# Side chains at an antibody interface with YbeY

Our target was the bacterial endoribonuclease YbeY.

Target sequence: MITINVEQSVLKDEQKLPKDLIMHVQEAVNGTVPMKKDGVIEVAFVSEAHIQRLNRTHRGKDTITDVLSFEYPDQKDIIGDVAICYNQAKRQAQEGILKEVVDLLVHGILHVLGYDHEKSGQDKLMFSLQDKIVDLLL

Starting antibody Fv, numbered sequentially along each chain: VH: EVQLQQSGAELVKPGASVKLSCTASGFSISDFVLHWVKQRPEQGLEWIGRIVVDRGDTKYDPKFQGKATITADTSSNSAYLQLSSLTSEDTAVYYCSRQSLLSGLDYWGQGTLVTVSA VL: DIQMTQSPSSLSASLGGKVTITCKASQDIEYVVAWYQHKPGKGPRLLIHYANVLHPGIPSRFSGSGSGRDYSFSISNLEPEDIATYYCLQSGDPFTFGGGTKLEIK

The two are predicted to dock like this:
Amino acid sequence: MITINVEQSVLKDEQKLPKDLIMHVQEAVNGTVPMKKDGVIEVAFVSEAHIQRLNRTHRGKDTITDVLSFEYPDQKDIIGDVAICYNQAKRQAQEGILKEVVDLLVHGILHVLGYDHEKSGQDKLMFSLQDKIVDLLL
Amino acid sequence: EVQLQQSGAELVKPGASVKLSCTASGFSISDFVLHWVKQRPEQGLEWIGRIVVDRGDTKYDPKFQGKATITADTSSNSAYLQLSSLTSEDTAVYYCSRQSLLSGLDYWGQGTLVTVSA
Amino acid sequence: DIQMTQSPSSLSASLGGKVTITCKASQDIEYVVAWYQHKPGKGPRLLIHYANVLHPGIPSRFSGSGSGRDYSFSISNLEPEDIATYYCLQSGDPFTFGGGTKLEIK
Repeated sequence: MITINVEQSVLKDEQKLPKDLIMHVQEAVNGTVPMKKDGVIEVAFVSEAHIQRLNRTHRGKDTITDVLSFEYPDQKDIIGDVAICYNQAKRQAQEGILKEVVDLLVHGILHVLGYDHEKSGQDKLMFSLQDKIVDLLL
Repeated sequence: EVQLQQSGAELVKPGASVKLSCTASGFSISDFVLHWVKQRPEQGLEWIGRIVVDRGDTKYDPKFQGKATITADTSSNSAYLQLSSLTSEDTAVYYCSRQSLLSGLDYWGQGTLVTVSA
Repeated sequence: DIQMTQSPSSLSASLGGKVTITCKASQDIEYVVAWYQHKPGKGPRLLIHYANVLHPGIPSRFSGSGSGRDYSFSISNLEPEDIATYYCLQSGDPFTFGGGTKLEIK
């Protein structure tokens, strides 16, 4: 069973995810993902400059990106981190900003849970789980 | 629990080199960025540099370029700071710390005192 | 290179009082500021990150604020264990510490 903590103080009030939506995301992930870990996933919304620095430091890419996620498989309490750039999500959104942010949030959570769309055979599973979870929320 | 355990105090002569160690428990260093920080007596904290452990990528403050070398060994879950051509200006406490994706330097070692004395 | 100008360099205050420490960055750092407490013989302790987010386990009498280039850190209801040196840090690449503020309690 996982708990999802979302830090969004850098967002304007109208941009923030409602607390009940965050709880629904947590419930949908716990109900849908077959291989579960116990622990906390820390999620933060970050500025464009901040995610670019994180991307440069952690991935060697000096570009703005929409989401970064890290799995910590050897930790018991906090098992991963997810950083989301709201402004990048807004630029790339095709079906509204809320759907895009929820897609990125679920995508980052699945990466923390060990799903990787860049590994052979896992891309279809990850996107299928992502779609199922997002469909439960929207 | 997350811990960073540093090697013991060093007394060294000018011109020599020293290699300090920082061993992690409760996490794998390959998932993190490890940093080294210097504090001279009665002075503030100075950032030395960092290593992105899984890529072996290092970056240093310009003041420490050529002075400091940061390495890591995932098999021993340890990072190292080598200081070369020691002078009295290198007498300091040296800290290791880790950086997660979202936090700054969230866990720190206890510090290692290096004394450079003729 | 981003410079952090921390002030004051030292403070003296009474128990139960409030102090405020400031850091000014040489350019906009968009909340990427952390605040640390440092006592002799120990490693620094993270108090606040993202300018205003309290690290888990840190008492709520510690607080941070600011934006752009100007950031502040406050301790209310001062206690004897608050005697320490405090540092701001901008956590870009490279990292830069402020000069530190020694807090004494009268």

Every structure here was predicted, and every outcome came from comparing modelled interfaces rather than from measurement.

## The heavy-chain loops and light CDR3

Trial 1 combined heavy L102I + light D93E, and computed binding went up from the starting design. Heavy Leu102 had rested against the target's Glu42, Val43, Ala44, Asp81 and Ala83. Isoleucine traded Ala83 for Val82 and added a backbone hydrogen bond to Asp81. Light Glu93 gave up the hydrogen bond that aspartate had made to target Thr57, while heavy Arg55 and light Tyr31 gained bonds to the target backbone.

A beta-branched side chain may have suited those target strands, but neither swap was tested alone. Both entered the reference, the running best on which each new trial was built and against which it was judged.

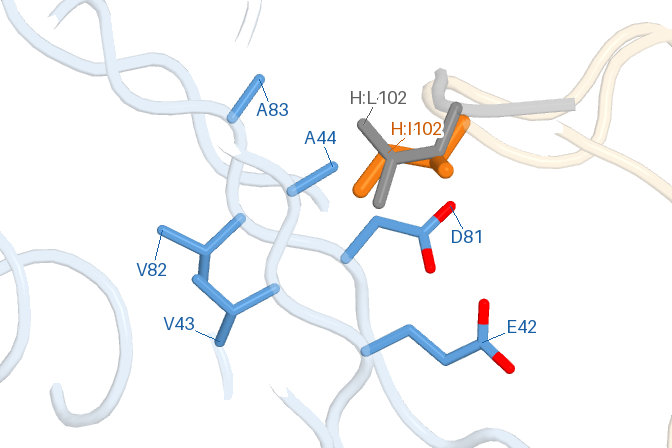
Heavy L102I, with the old side chain gray, the new one orange, and target Glu42, Val43, Ala44, Asp81, Val82 and Ala83 blue. Dashes in these pictures mark polar contacts in a single prediction; only those that persist from model to model count as bonds in the text.

With heavy G26R + S100G, trial 2 ranked far worse. Heavy Gly26 had only grazed target Asp74, and heavy Ser100 had brushed target His58, Tyr72 and Asp81. The variant could not be placed reliably, so contacts offered no explanation.

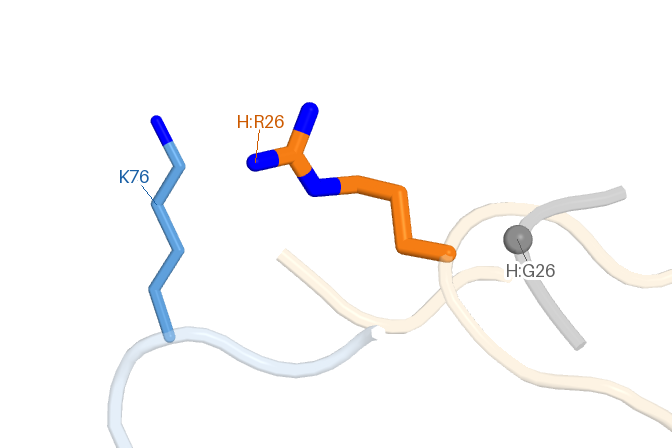
Heavy G26R beside target Lys76.

In trial 3, heavy F32P + R98E sharply reduced predicted binding, again leaving the binding geometry uncertain. Heavy Phe32 had leaned on target Phe70 and Tyr72, and heavy Arg98 had hydrogen-bonded to target Gln75. Losing aromatic packing could have hurt, as could reversing a charge near an acidic target loop.

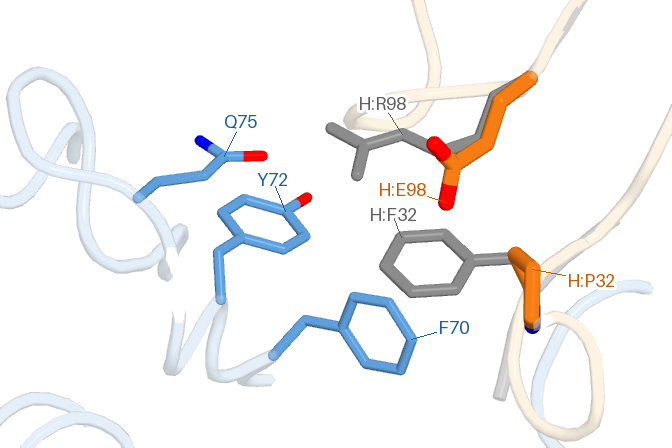
Heavy F32P + R98E, laid onto the earlier design's pose, with target Phe70, Tyr72 and Gln75.

Trial 4 made the single swap heavy G26S, and predicted binding improved. Serine, like glycine, hardly reached target Asp74, so the contacts did not account for the gain. Perhaps it made the loop less flexible. Heavy Ser26 joined the reference.

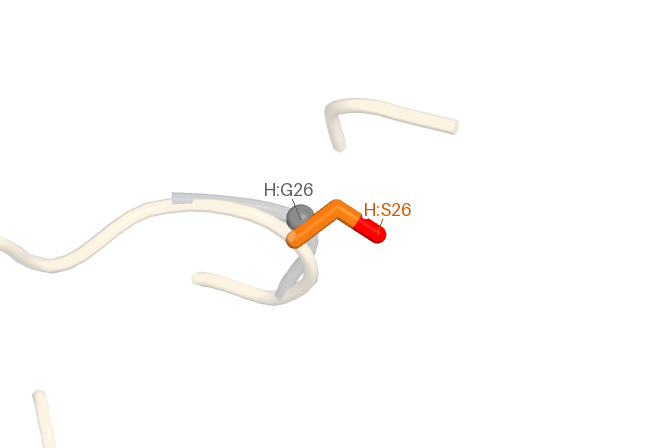
Heavy G26S, with no target residue close enough to draw.

## Light CDR2 and the heavy-chain loops

Light Y50S, in trial 5, sent computed binding far down. The tyrosine had lain against target Glu7, Ala44 and His50 and hydrogen-bonded to the backbone of Phe45. Serine held no lasting contact, probably because it was too short to span that surface. Heavy Arg55 and light Tyr31 also lost their bonds to the backbone of target Arg56 and Ser9, respectively.

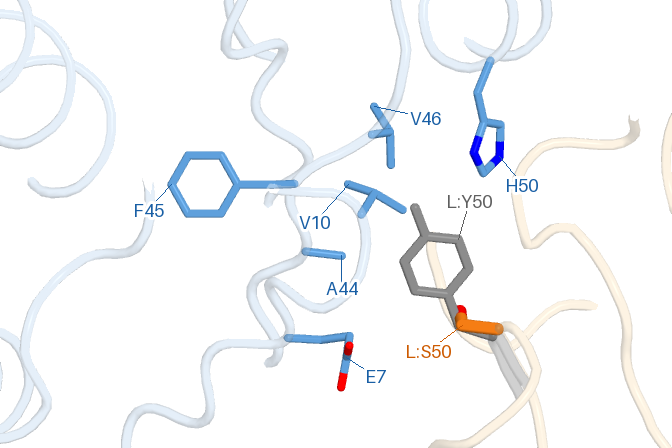
Light Y50S among target Glu7, Val10, Ala44, Phe45, Val46 and His50.

Trial 6 paired heavy Q99L + light V53R and ranked worse. Yet the contacts looked attractive. Heavy Leu99 settled against target His58, which glutamine had only skimmed. Light Arg53 kept valine's contact with target Glu7 and formed salt bridges to Glu7 and Glu42. Heavy Ile102 did lose target Val43, and stripping water from charged groups may have cost more than the bridges returned, but neither swap could be singled out.

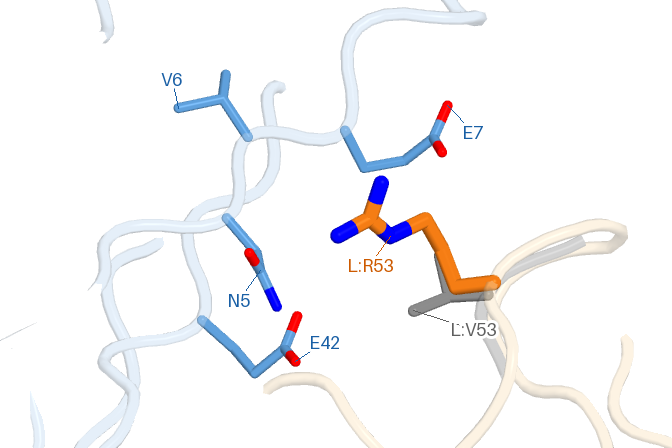
Light V53R with target Asn5, Val6, Glu7 and Glu42.

For trial 7, heavy S26P + R98M, predicted binding fell steeply, and no trustworthy arrangement emerged. Heavy Ser26 had scarcely met the target, whereas heavy Arg98 had supplied the hydrogen bond to target Gln75, which methionine's side chain could not replace. Both trials that removed this arginine fared badly, suggesting that it mattered, although each also introduced a proline.

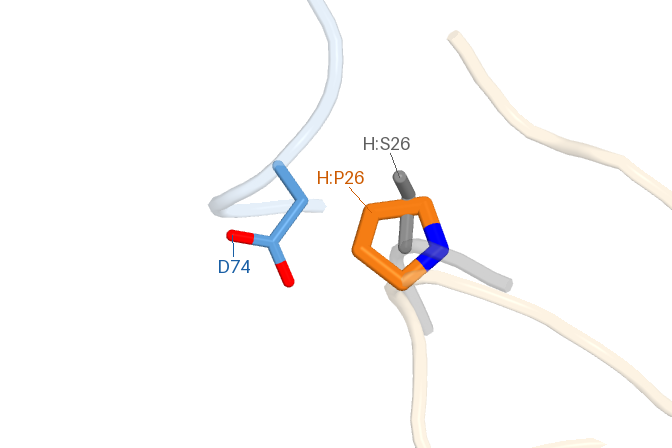
Heavy S26P, laid onto the earlier design's pose, near target Asp74.

## The two CDR3 loops

Trial 8, light G92R, was expected to reduce affinity greatly. Glycine had made only glancing contact with target Arg53, and the new arginine pressed against it. That brought two positive charges together, so repulsion was a likely cause, perhaps compounded by crowding.

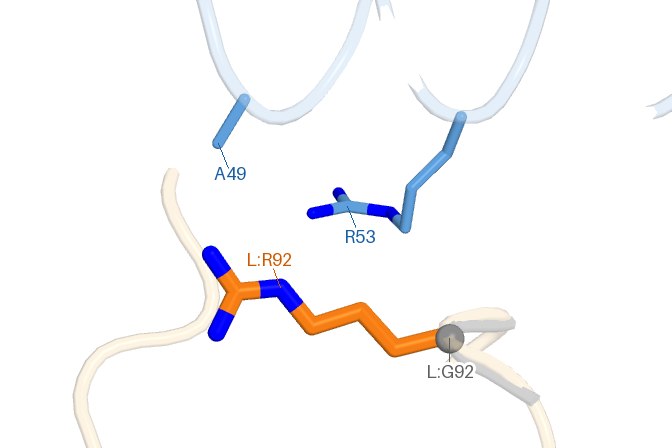
Light G92R beside target Ala49 and Arg53.

Heavy L101I followed in trial 9, and computed binding went down. Leucine had nestled among target Leu54, His58, Leu68, Ser69, Phe70 and Asp81, with a backbone hydrogen bond to Tyr72. Isoleucine kept that bond and added one to Asp81, but let go of Leu68 and Ser69. Moving the branch closer to the backbone apparently left this largely hydrophobic pocket less well filled.

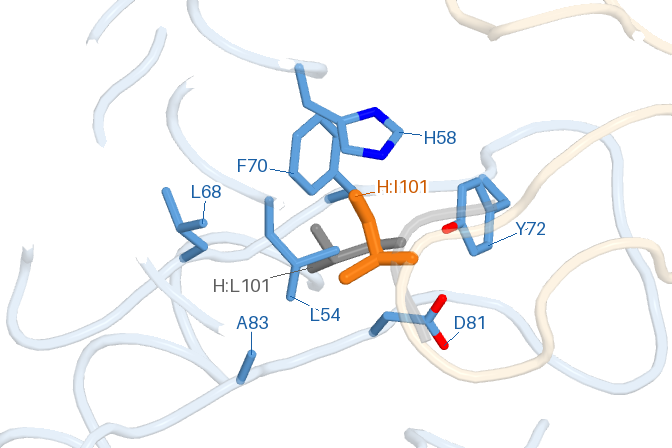
Heavy L101I with target Leu54, His58, Leu68, Phe70, Tyr72, Asp81 and Ala83.

## The light-chain tyrosines

Trial 10 brought together heavy F27L + light Y50D, and the design ranked far below the reference. Heavy position 27 stayed at the fringe, brushing target Gln75 instead of Asp74. Light Asp50 retained only a faint touch on target His50, and light Tyr31 lost its hold on target Ser9. Given trial 5, the missing ring was the likelier culprit, and a negative charge near target Glu7 may have added to the cost.

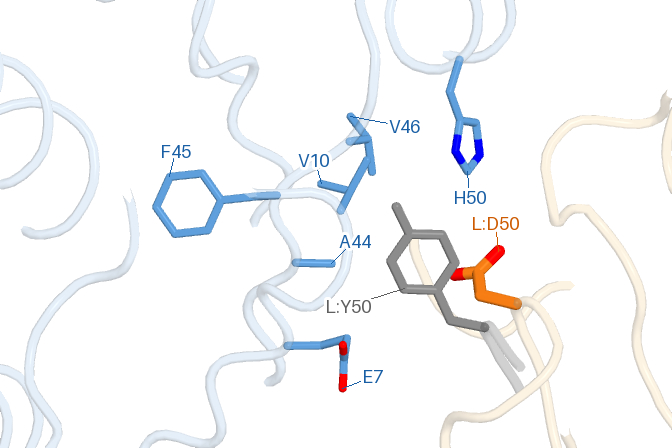
Light Y50D with target Glu7, Val10, Ala44, Phe45, Val46 and His50.

In trial 11, light Y50W left predicted binding essentially unchanged, and the reference kept tyrosine. Tryptophan preserved the contacts with target Glu7, Ala44 and His50 and reached Val46, but lacked the hydrogen bond to Phe45. Set beside serine and aspartate, this suggested that a broad aromatic face mattered more than that particular bond.

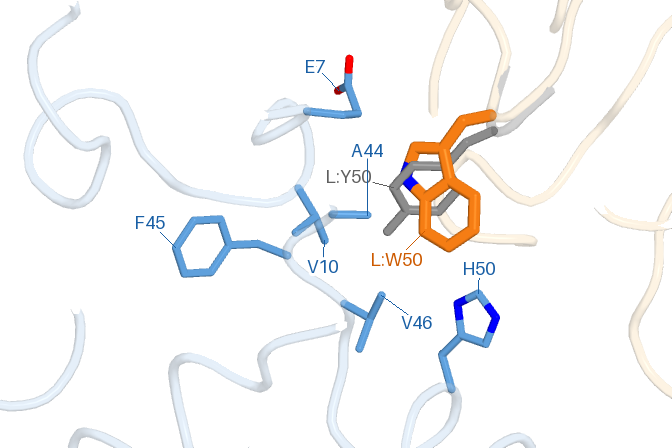
Light Y50W amid target Glu7, Val10, Ala44, Phe45, Val46 and His50.

Trial 12 tested light Y31W, and computed binding dropped a long way. Tyrosine had touched target Ser9 and Val10 and hydrogen-bonded to the Ser9 backbone, while tryptophan kept only Val10. Here the ring's shape and its hydroxyl seemed to count for more than aromatic bulk.

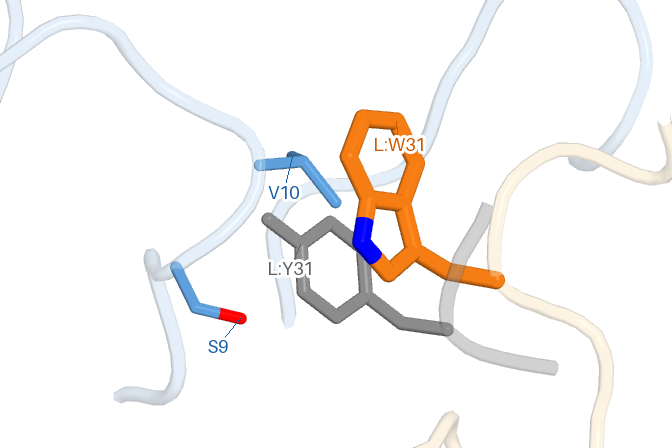
Light Y31W next to target Ser9 and Val10.

## Around the rim

With light E93S, trial 13 showed a large loss in predicted binding. Glutamate had only skirted target Thr57, and serine made no consistent contact, which explained little locally. Farther away, heavy Ile102 lost its bond to target Asp81, light Tyr31 its bond to target Ser9, and light Tyr50 its contact with target Ala44. The acidic side chain may have helped position the antibody indirectly.

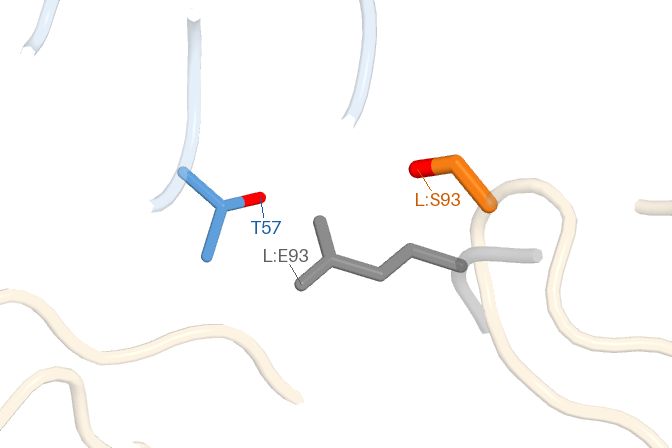
Light E93S near target Thr57.

Light N52K, in trial 14, was expected to enhance affinity. Lysine retained asparagine's hydrogen bond to target Ser9 and also lay against Glu7. Its length and positive charge plausibly suited that acidic neighbour, although no salt bridge appeared. Light Lys52 was carried into the reference.

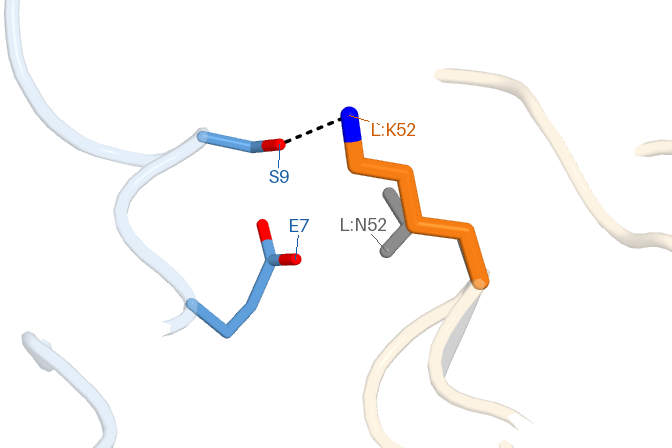
Light N52K with target Glu7 and Ser9.

Trial 15 introduced light Y31K, which reduced predicted binding. Lysine still touched target Ser9 and Val10 and hydrogen-bonded to Ser9, but tyrosine's bond to the backbone was gone. Light Tyr50 also lost target Ala44 and His50, and light Lys52 lost target Glu7. The ring may have helped keep those neighbours seated.

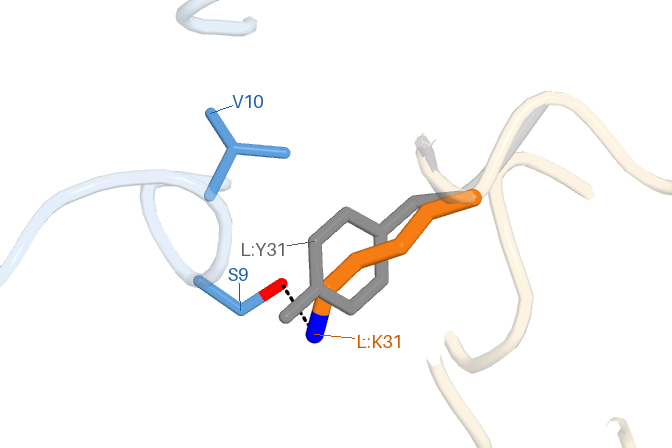
Light Y31K beside target Ser9 and Val10.

Heavy S26T, in trial 16, ranked about level with the reference, so serine stayed. Both side chains merely grazed target Asp74, and the extra methyl group apparently made little difference.

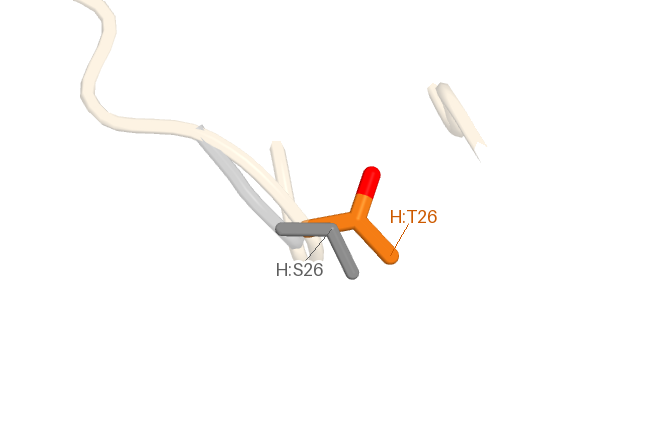
Heavy S26T, with no target residue near enough to show.

## What YbeY asked of a binder

The overall best was the design from trial 14, carrying heavy G26S + L102I and light N52K + D93E. It ranked far better than the start, and its interface was predicted with confidence.

Final design: VH: EVQLQQSGAELVKPGASVKLSCTASSFSISDFVLHWVKQRPEQGLEWIGRIVVDRGDTKYDPKFQGKATITADTSSNSAYLQLSSLTSEDTAVYYCSRQSLISGLDYWGQGTLVTVSA VL: DIQMTQSPSSLSASLGGKVTITCKASQDIEYVVAWYQHKPGKGPRLLIHYAKVLHPGIPSRFSGSGSGRDYSFSISNLEPEDIATYYCLQSGEPFTFGGGTKLEIK

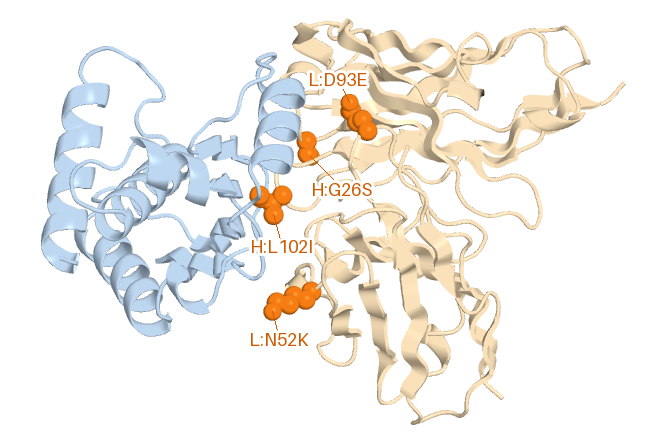
The whole final complex, with the target pale blue, the binder pale orange, and side chains that differ from the start as orange spheres.

So what did the predictions favor? At the centre, they favored a hydrophobic heavy CDR3 tip: Leu101 reaching target Leu68 and Phe70, and Ile102, adopted as half of a pair, lying on the target's strands. Heavy Phe32 added aromatic contact with target Tyr72, while heavy Arg55 and Arg98 supplied hydrogen bonds.

On the light chain, they favored a large aromatic at 50, tyrosine at 31 for the target's Ser9 backbone, and lysine at 52 beside target Glu7. At the edges, they preferred serine or threonine at heavy 26 and glutamate over serine at light 93, for reasons the contacts left open.

They argued against a bulky positive residue at light 92, a short side chain at light 50, isoleucine at heavy 101, and replacing heavy Arg98 while adding a proline to heavy CDR1. And extra salt bridges or hydrogen bonds did not guarantee better predicted binding when existing packing was lost.